The target, a DUF2703 domain-containing protein from unclassified Acidobacteriota, had this sequence: MRIEVLYVAECPHLPAALVQLNQVLAAEGIQADVRRILVEDEEMAQQLQFRGSPTIRINGRDIAEESEEPQGHSSSYGLTCRLYPGNKAGAPSLELIRRAVREARRGTDS

The starting design, an 87-residue minibinder, had this sequence: SELEEALRILRELYKLAKEKAKKEGNEDALEFIEAVFEFLLEDEENIRYFDEDQFDWYFGNLRKMGGFSEEEKELIEKFRELLKRLN

Predicted complex (target, then binder):
């Protein structure tokens, strides 16, 4: 399982994302390759299709995307904060992270 | 307990850092302080998953935004030592 956490340098919500991710991985007993990726400029944001800080991807899939979008528009990418409905911390909720990790584990087992 | 001591230090550090940022009119630092301290204090178990790399990142950024008083520096070091034992 490959996990990527994308963030901007001034994002105050990175610790919430990392703490909650670490908590889920420990609870599920998963050893994962977690890579933190600093998105330094607008060009990098476009290349990575970065929708805002923080973003968590599991095996390349953004955990906040309920369905794959056939194409991303460059105007939706940038060095910005991201909104997570139902979570006041400005980061993916613990439940969202747990669901995504469990789905990725089931896909691996199949 | 070490967790209770860590929480006590974190609450005092939050008070000092918030007051300093308000006095200086440093809105970026204030937002940065409130986001992380409120999260860490929301659930006492959150500290157990706040590792040294996150500590270095967070307090490194906060130092760049406005620096620390000598009292804050002492509390930060004590907190770092407790994190090593809690994680």
């Amino acid at each position: 399982m490959r996990i990527e956490v994308l963030y901007v340098a001034e994002c105050p919500h990175l610790p919430a994302a990392l703490v909650q991710l670490n908590q889920v991985l420990a609870a599920e007993g998963i050893q994962a390759d977690v890579r933190r990726i600093l998105v330094e400029d607008e060009e990098m944001a476009q290349q990575l299709q970065f929708r805002g800080s923080p973003t968590i991807r599991i095996n390349g899939r953004d955990i906040a995307e309920e369905s794959e979008e056939p194409q991303g528009h460059s105007s939706s990418y940038g060095l910005t904060c991201r909104l997570y409905p139902g979570n006041k911390a400005g980061a993916p909720s613990l439940e969202l992270i747990r669901r995504a990790v469990r789905e990725a584990r089931r896909g691996t087992d199949s | 307990s070490e967790l209770e001591e860590a929480l006590r230090i974190l609450r005092e550090l939050y008070k000092l850092a918030k007051e300093k940022a308000k006095k200086e009119g440093n809105e970026d630092a204030l937002e940065f302080i409130e986001a992380v301290f409120e999260f860490l204090l929301e659930d006492e178990e959150n500290i157990r998953y706040f590792d040294e790399d996150q500590f270095d990142w967070y307090f490194g950024n906060l130092r760049k935004m406005g620096g620390f008083s000598e009292e804050e520096k002492e509390l930060i070091e004590k907190f770092r030592e407790l994190l090593k034992r809690l994680n």

The site comprised a loop of the target (E10, C11 and P12), the helix that follows it (H13 to A26), and the strand residues Y7 and R36. P12, L14, P15, A16, L18 and V19 formed its nonpolar middle, with E10, Q20, N22, Q23 and R36 as a polar border. In the starting design, F32, A35, V36 and F39 of binder helix 2 lay along the target from P12 to Q20. N46 and Y49 of binder helix 3, with F50 in the next loop, gathered around target V19. From binder helix 4, D53 formed a salt bridge with target R36, Q54 touched target L18, and W57 rested on target L14 and P15.

All complexes were computer models, so every binding outcome is a prediction rather than a measurement. Each variant was made from, and compared with, the best design so far, called the reference.

V36F, in binder helix 2, outperformed the starting design in silico by a wide margin. Both valine and phenylalanine lay against target P15, but an aromatic ring offers proline a broad, flat face and probably covered it more fully. Elsewhere, binder F32 gained a contact with target C11, and binder Y49 gained a backbone hydrogen bond to target N22. This variant became the reference.

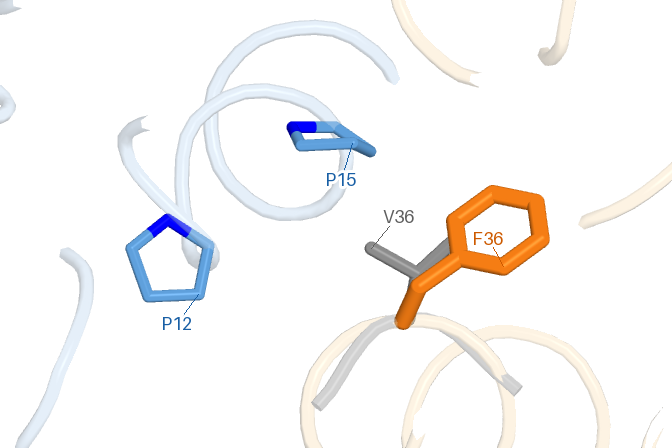
V36F is shown with the old side chain in gray, the new one in orange, and target P12 and P15 in blue. Each close-up shows one of several predicted models, with close polar atoms joined by dashes; the text counts only contacts that most of the models share.

F39L, one turn along the same helix, ranked far lower than the reference. The phenylalanine had spanned A16, V19 and Q20 on the target helix, whereas the leucine variant could not be placed reliably on the target. Leucine is also nonpolar, so the position appeared to need the size or flatness of a ring as well as hydrophobicity.

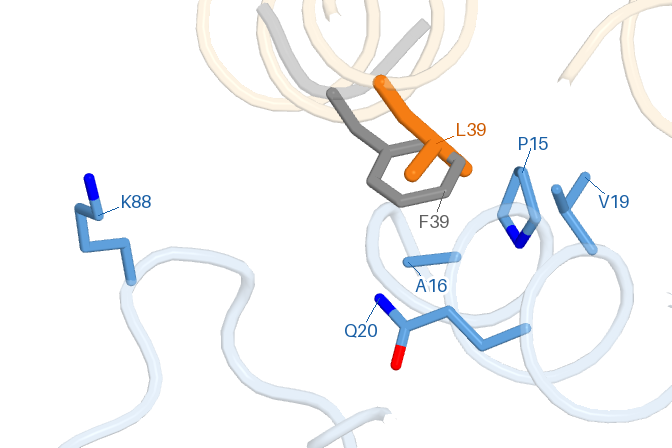
F39L is shown with target P15, A16, V19, Q20 and K88.

N61H, in binder helix 4, was predicted to weaken binding greatly. Asparagine had only grazed target E10. Histidine settled against that glutamate, while binder M65 lost its own contact with it. The bulkier ring may have displaced a more useful neighbor, an example of how an added contact can come at a net cost.

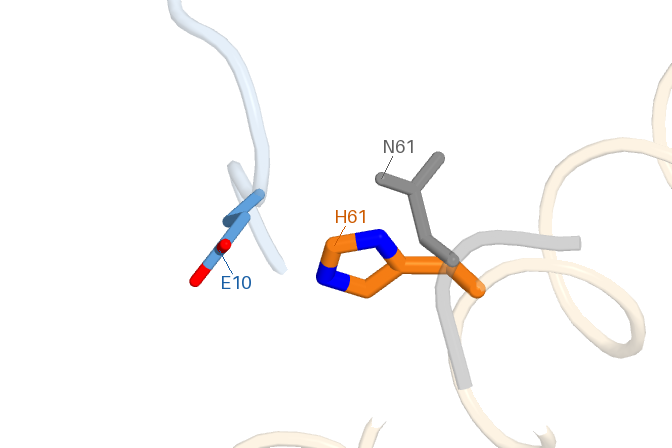
N61H is shown beside target E10.

With W57K, also in helix 4, predicted affinity was much lower. In the reference, the tryptophan lay across target E10, L14 and P15; with lysine, no dependable arrangement of the complex emerged. A flexible, charged chain was presumably a poor substitute for a rigid indole ring over this largely nonpolar patch.

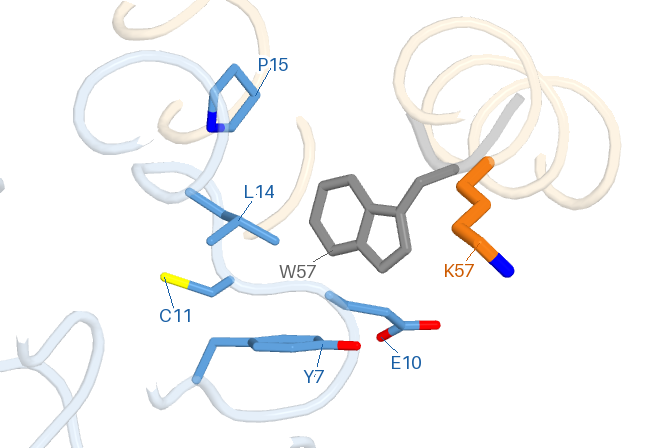
W57K, overlaid on the reference pose, is shown with target Y7, E10, C11, L14 and P15.

E42D, in binder helix 2, ranked about level with the reference. Neither glutamate nor the shorter aspartate kept up a contact with the target, and the negative charge was preserved, so the interface had little to respond to. The reference retained E42.

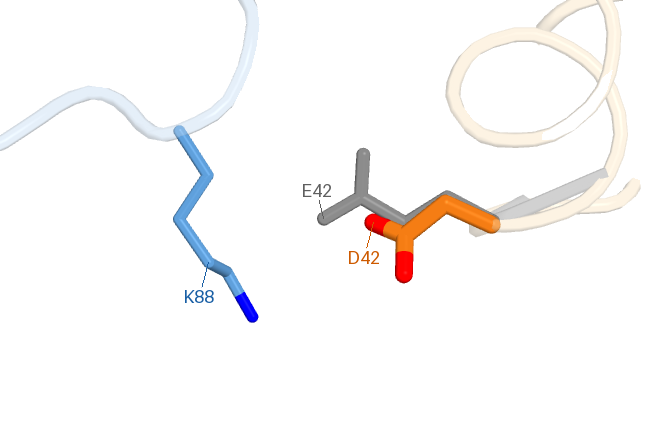
E42D is shown with target K88.

F32Y, in helix 2, underperformed badly in silico. Tyrosine touched the same target loop residues as phenylalanine, E10, C11 and P12, although binder W57 lost its contact with target E10. The contacts alone did not explain so large an effect. One possibility is that the added hydroxyl was shielded from water without finding a hydrogen-bond partner.

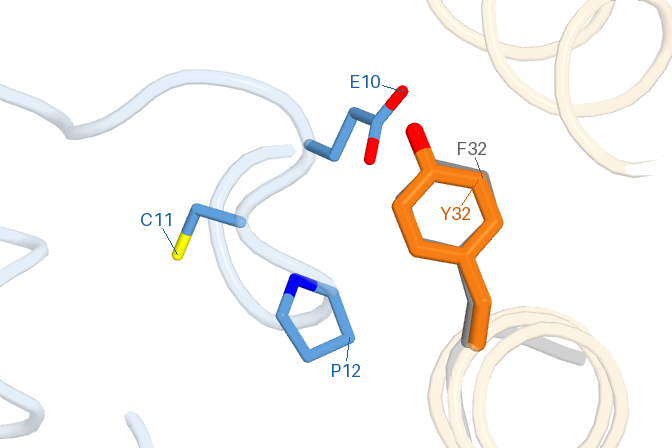
F32Y is shown with target E10, C11 and P12.

F39Y was predicted to weaken binding severely. Phenylalanine had fitted against target A16, V19 and Q20, but the tyrosine variant yielded no trustworthy model of the interface. Since the two side chains differ only by a hydroxyl, this spot seemed to have little tolerance for a polar group at the tip of the ring.

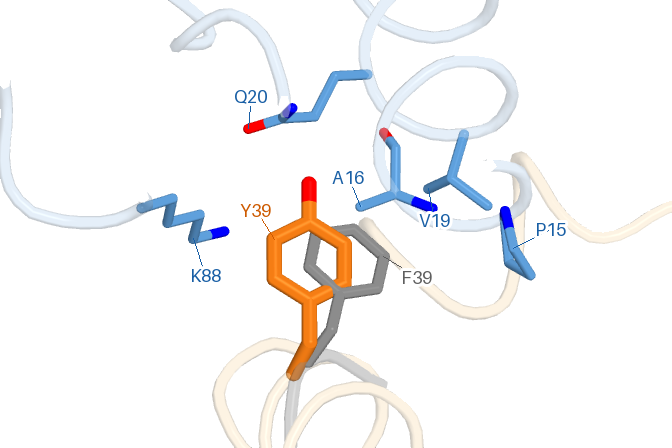
F39Y, overlaid on the reference pose, is shown with target P15, A16, V19, Q20 and K88.

F39N ranked far lower than the reference. The binder's placement became uncertain, so no new contacts could be assigned. Asparagine is small and polar, and it probably could not replace the cover that phenylalanine had given the methyl groups of target A16 and V19.

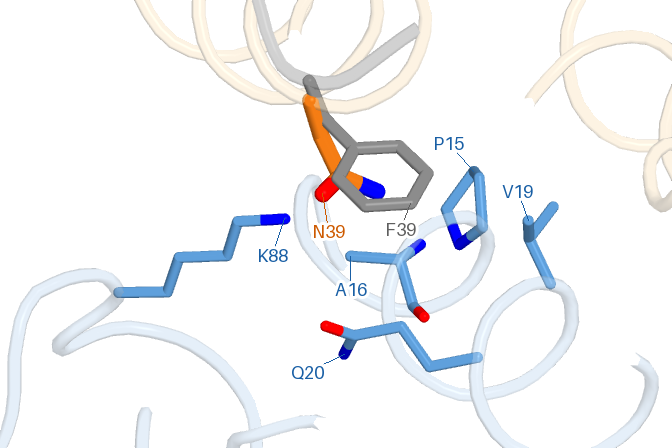
F39N is superimposed on the reference pose, with target P15, A16, V19, Q20 and K88.

D28K, in binder helix 2, was predicted to strengthen binding. The aspartate had made no lasting contact with the target, whereas lysine formed a salt bridge with target E10. A long, positively charged side chain suits an acidic residue at the edge of a site, and removing the like charge may also have helped. The new reference carried V36F+D28K.

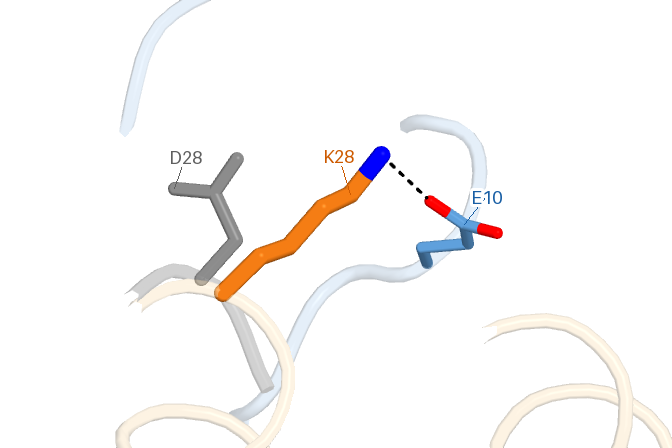
D28K is shown beside target E10.

W57M heavily underperformed this reference in silico. Tryptophan had by now been touching target Y7, E10, L14 and P15, and methionine left all of them for target R36. Binder D51 gained a hydrogen bond to target N22 and binder Y58 reached target P15, but binder F39 lost target Q20 and binder M65 lost target E10. The interface apparently rearranged around the slimmer side chain without making up for the missing ring.

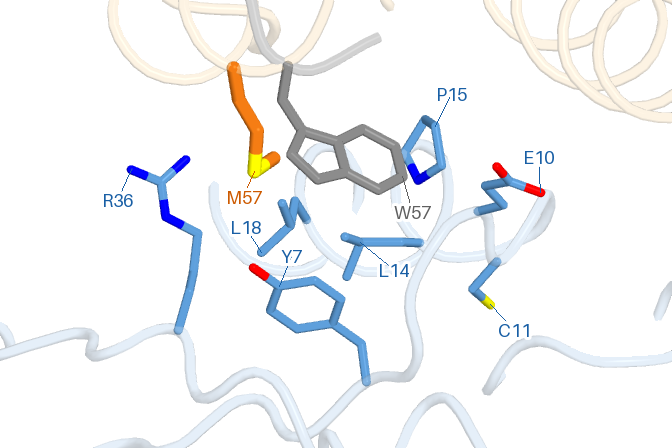
W57M is shown with target Y7, E10, C11, L14, P15, L18 and R36.

N61H, now made alongside K28, ranked lower than the reference. In this background asparagine already rested against target E10, and histidine did the same, so the contacts offered no clear cause. The direction matched the earlier result, but the penalty was smaller, suggesting that the cost of a mutation can depend on its surroundings.

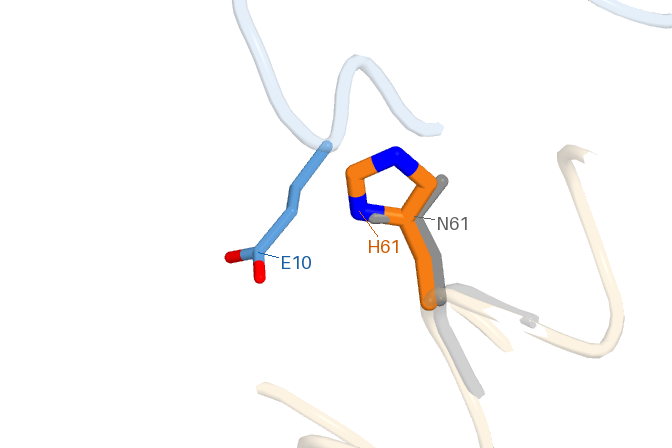
N61H is shown with target E10.

With F32Y in the same background, predicted affinity was far lower. Tyrosine kept the contacts with target E10 and P12 but not with C11, and binder E31 came away from target P12. The lost contacts differed between the two tyrosine variants, which pointed to a generally poor fit of the hydroxyl beside this loop more than to any one interaction.

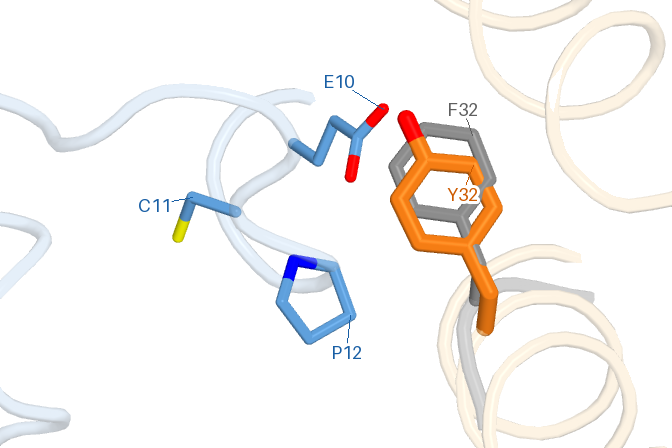
F32Y is shown beside target E10, C11 and P12.

Q54I, in binder helix 4, ranked higher than the reference. Glutamine had touched only target L18, whereas isoleucine met target P15, L18 and V19. Its branched hydrocarbon was probably a better match than an amide for this nonpolar face of the helix. Other contacts shifted too: binder F36 extended to target A16 and V19, binder K28 nestled against target E10, and binder N46 and F50 drew back from target V19. The mutation was kept, making V36F+D28K+Q54I the reference.

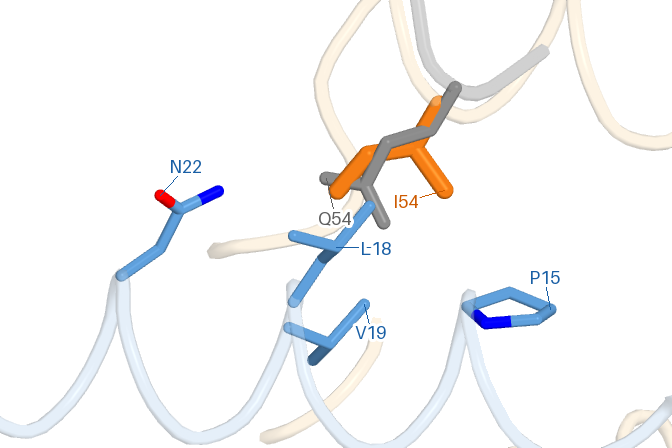
Q54I is shown with target P15, L18, V19 and N22.

F39W underperformed the reference in silico. Tryptophan retained target A16 and V19, gave up Q20, and reached P15 and A89. Binder F50 returned to target V19, but binder F36 lost target A16 and V19, and binder E31 lost target P12. The larger ring may have crowded F36 off their shared surface. The penalty was milder than those of leucine, tyrosine and asparagine against an earlier reference, consistent with a need for a broad, mostly nonpolar ring.

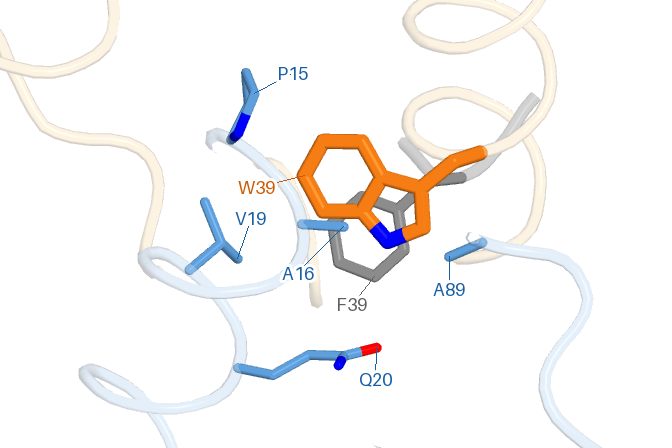
F39W is shown with target P15, A16, V19, Q20 and A89.

W57D was predicted to weaken binding sharply. Aspartate formed a salt bridge with target R36 but kept none of the tryptophan's contacts with target Y7, E10, L14 and P15. Although binder F50 regained target V19, binder K28 lost both its packing and its salt bridge with target E10, and binder E31 left target P12. With lysine, methionine and aspartate all faring poorly, the wide surface of the indole was the likeliest thing this position required.

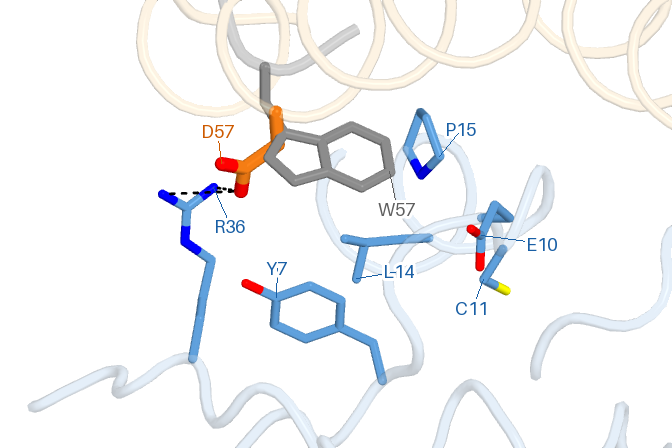
W57D is shown with target Y7, E10, C11, L14, P15 and R36.

Y49I, in binder helix 3, ranked much lower than the reference. Tyrosine had lain along target V19, N22 and Q23, with a backbone hydrogen bond to N22; isoleucine touched target P15 and V19 instead. Binder D51 gained a salt bridge with target R36, which binder I54 also contacted, and binder W57 gained a hydrogen bond to the backbone of target A9. However, the salt bridge from binder K28 to target E10 broke, and binder E31 and F36 lost target P12 and A16, respectively. Such widespread changes suggested that the tyrosine had helped to hold the whole binder in register.

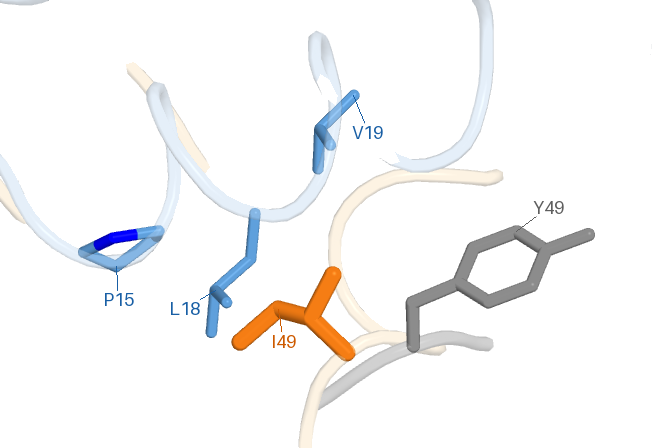
Y49I is shown with target P15, L18 and V19, with the reference binder overlaid on the variant's pose.

D53Q, in binder helix 4, left predicted affinity essentially unchanged. The aspartate had paired with target R36 in the starting design, but in the reference it only brushed that arginine, as did glutamine. Its charge therefore seemed to contribute little in this background. The mutation was not carried forward.

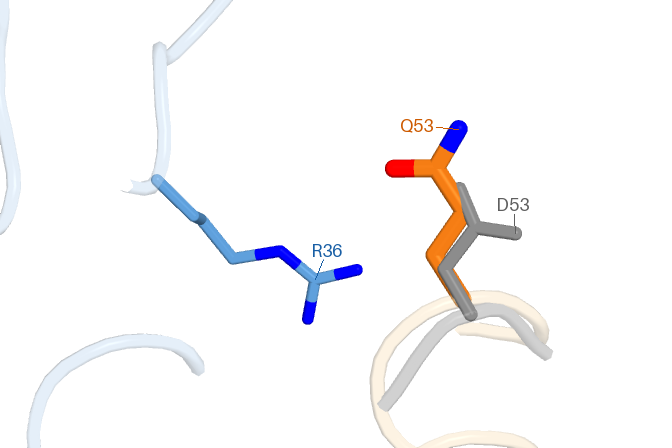
D53Q is shown with target R36.

F39N, now made in the V36F+D28K+Q54I background, underperformed by a wide margin in silico. Once again, removing the ring that covered target A16, V19 and Q20 left the binder without a well-defined position. The additions of K28 and I54 evidently did not make that ring dispensable.

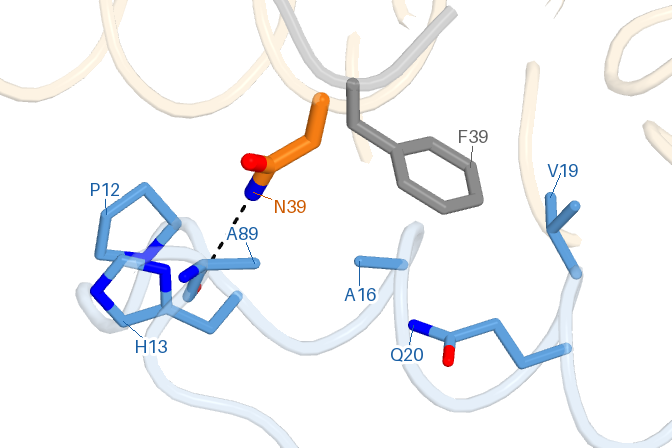
F39N is shown with target P12, H13, A16, V19, Q20 and A89.

F50I, in the loop between binder helices 3 and 4, ranked about the same as the reference. Phenylalanine made only a glancing contact with target V19, and so did isoleucine. Exchanging one nonpolar residue for another at this fringe position appeared to matter little, and F50 was retained.

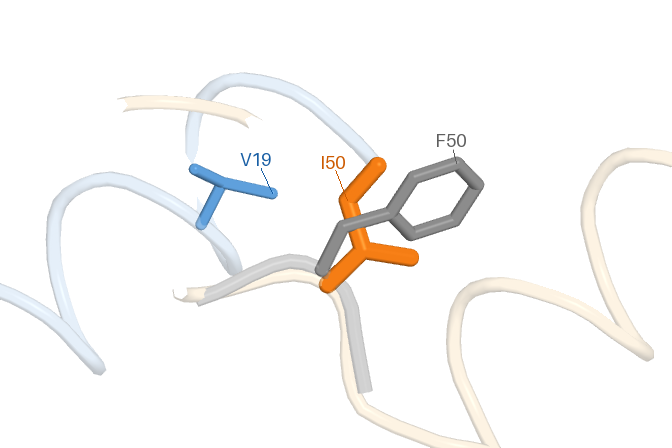
F50I is shown beside target V19.

The best design overall was V36F+D28K+Q54I, which ranked far higher than the starting design and had a confidently modeled interface. Its sequence was: SELEEALRILRELYKLAKEKAKKEGNEKALEFIEAFFEFLLEDEENIRYFDEDIFDWYFGNLRKMGGFSEEEKELIEKFRELLKRLN

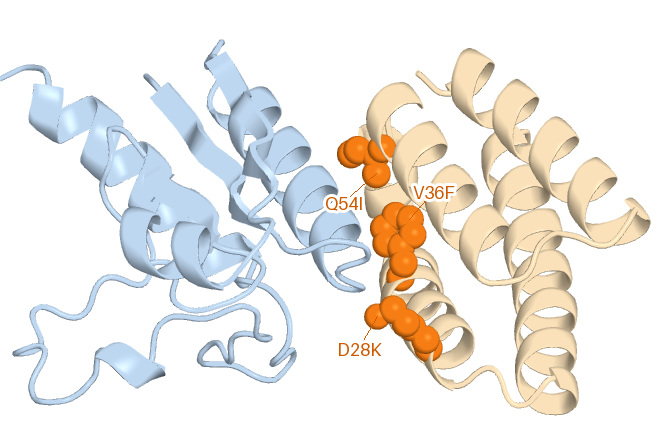
The final complex is shown with the target in pale blue, the binder in pale orange, and the side chains that differ from the start as orange spheres.

Taken together, the predictions favored a binder that covered the target's nonpolar strip, from P12 to V19, with closely fitted hydrophobic side chains. On binder helix 2, this meant phenylalanine at position 32 against the target loop, at 36 over target P15, and at 39 across target A16, V19 and Q20. On binder helix 4, it meant isoleucine at 54 against target P15, L18 and V19, and tryptophan at 57 over target Y7, E10, L14 and P15. At the polar borders, the models preferred lysine at binder position 28 to pair with target E10, and tyrosine at 49 to reach target N22 and Q23.

The predictions disfavored a ring hydroxyl at binder position 32 or 39, smaller or larger side chains at 39, loss of the aromatic ring at 49 or 57, and histidine at 61. New salt bridges to target R36 did not rescue variants that had given up one of those rings. Binder positions 42, 50 and 53, which had little or no contact with the target when mutated, accepted the substitution tried at each and appeared to offer the most freedom.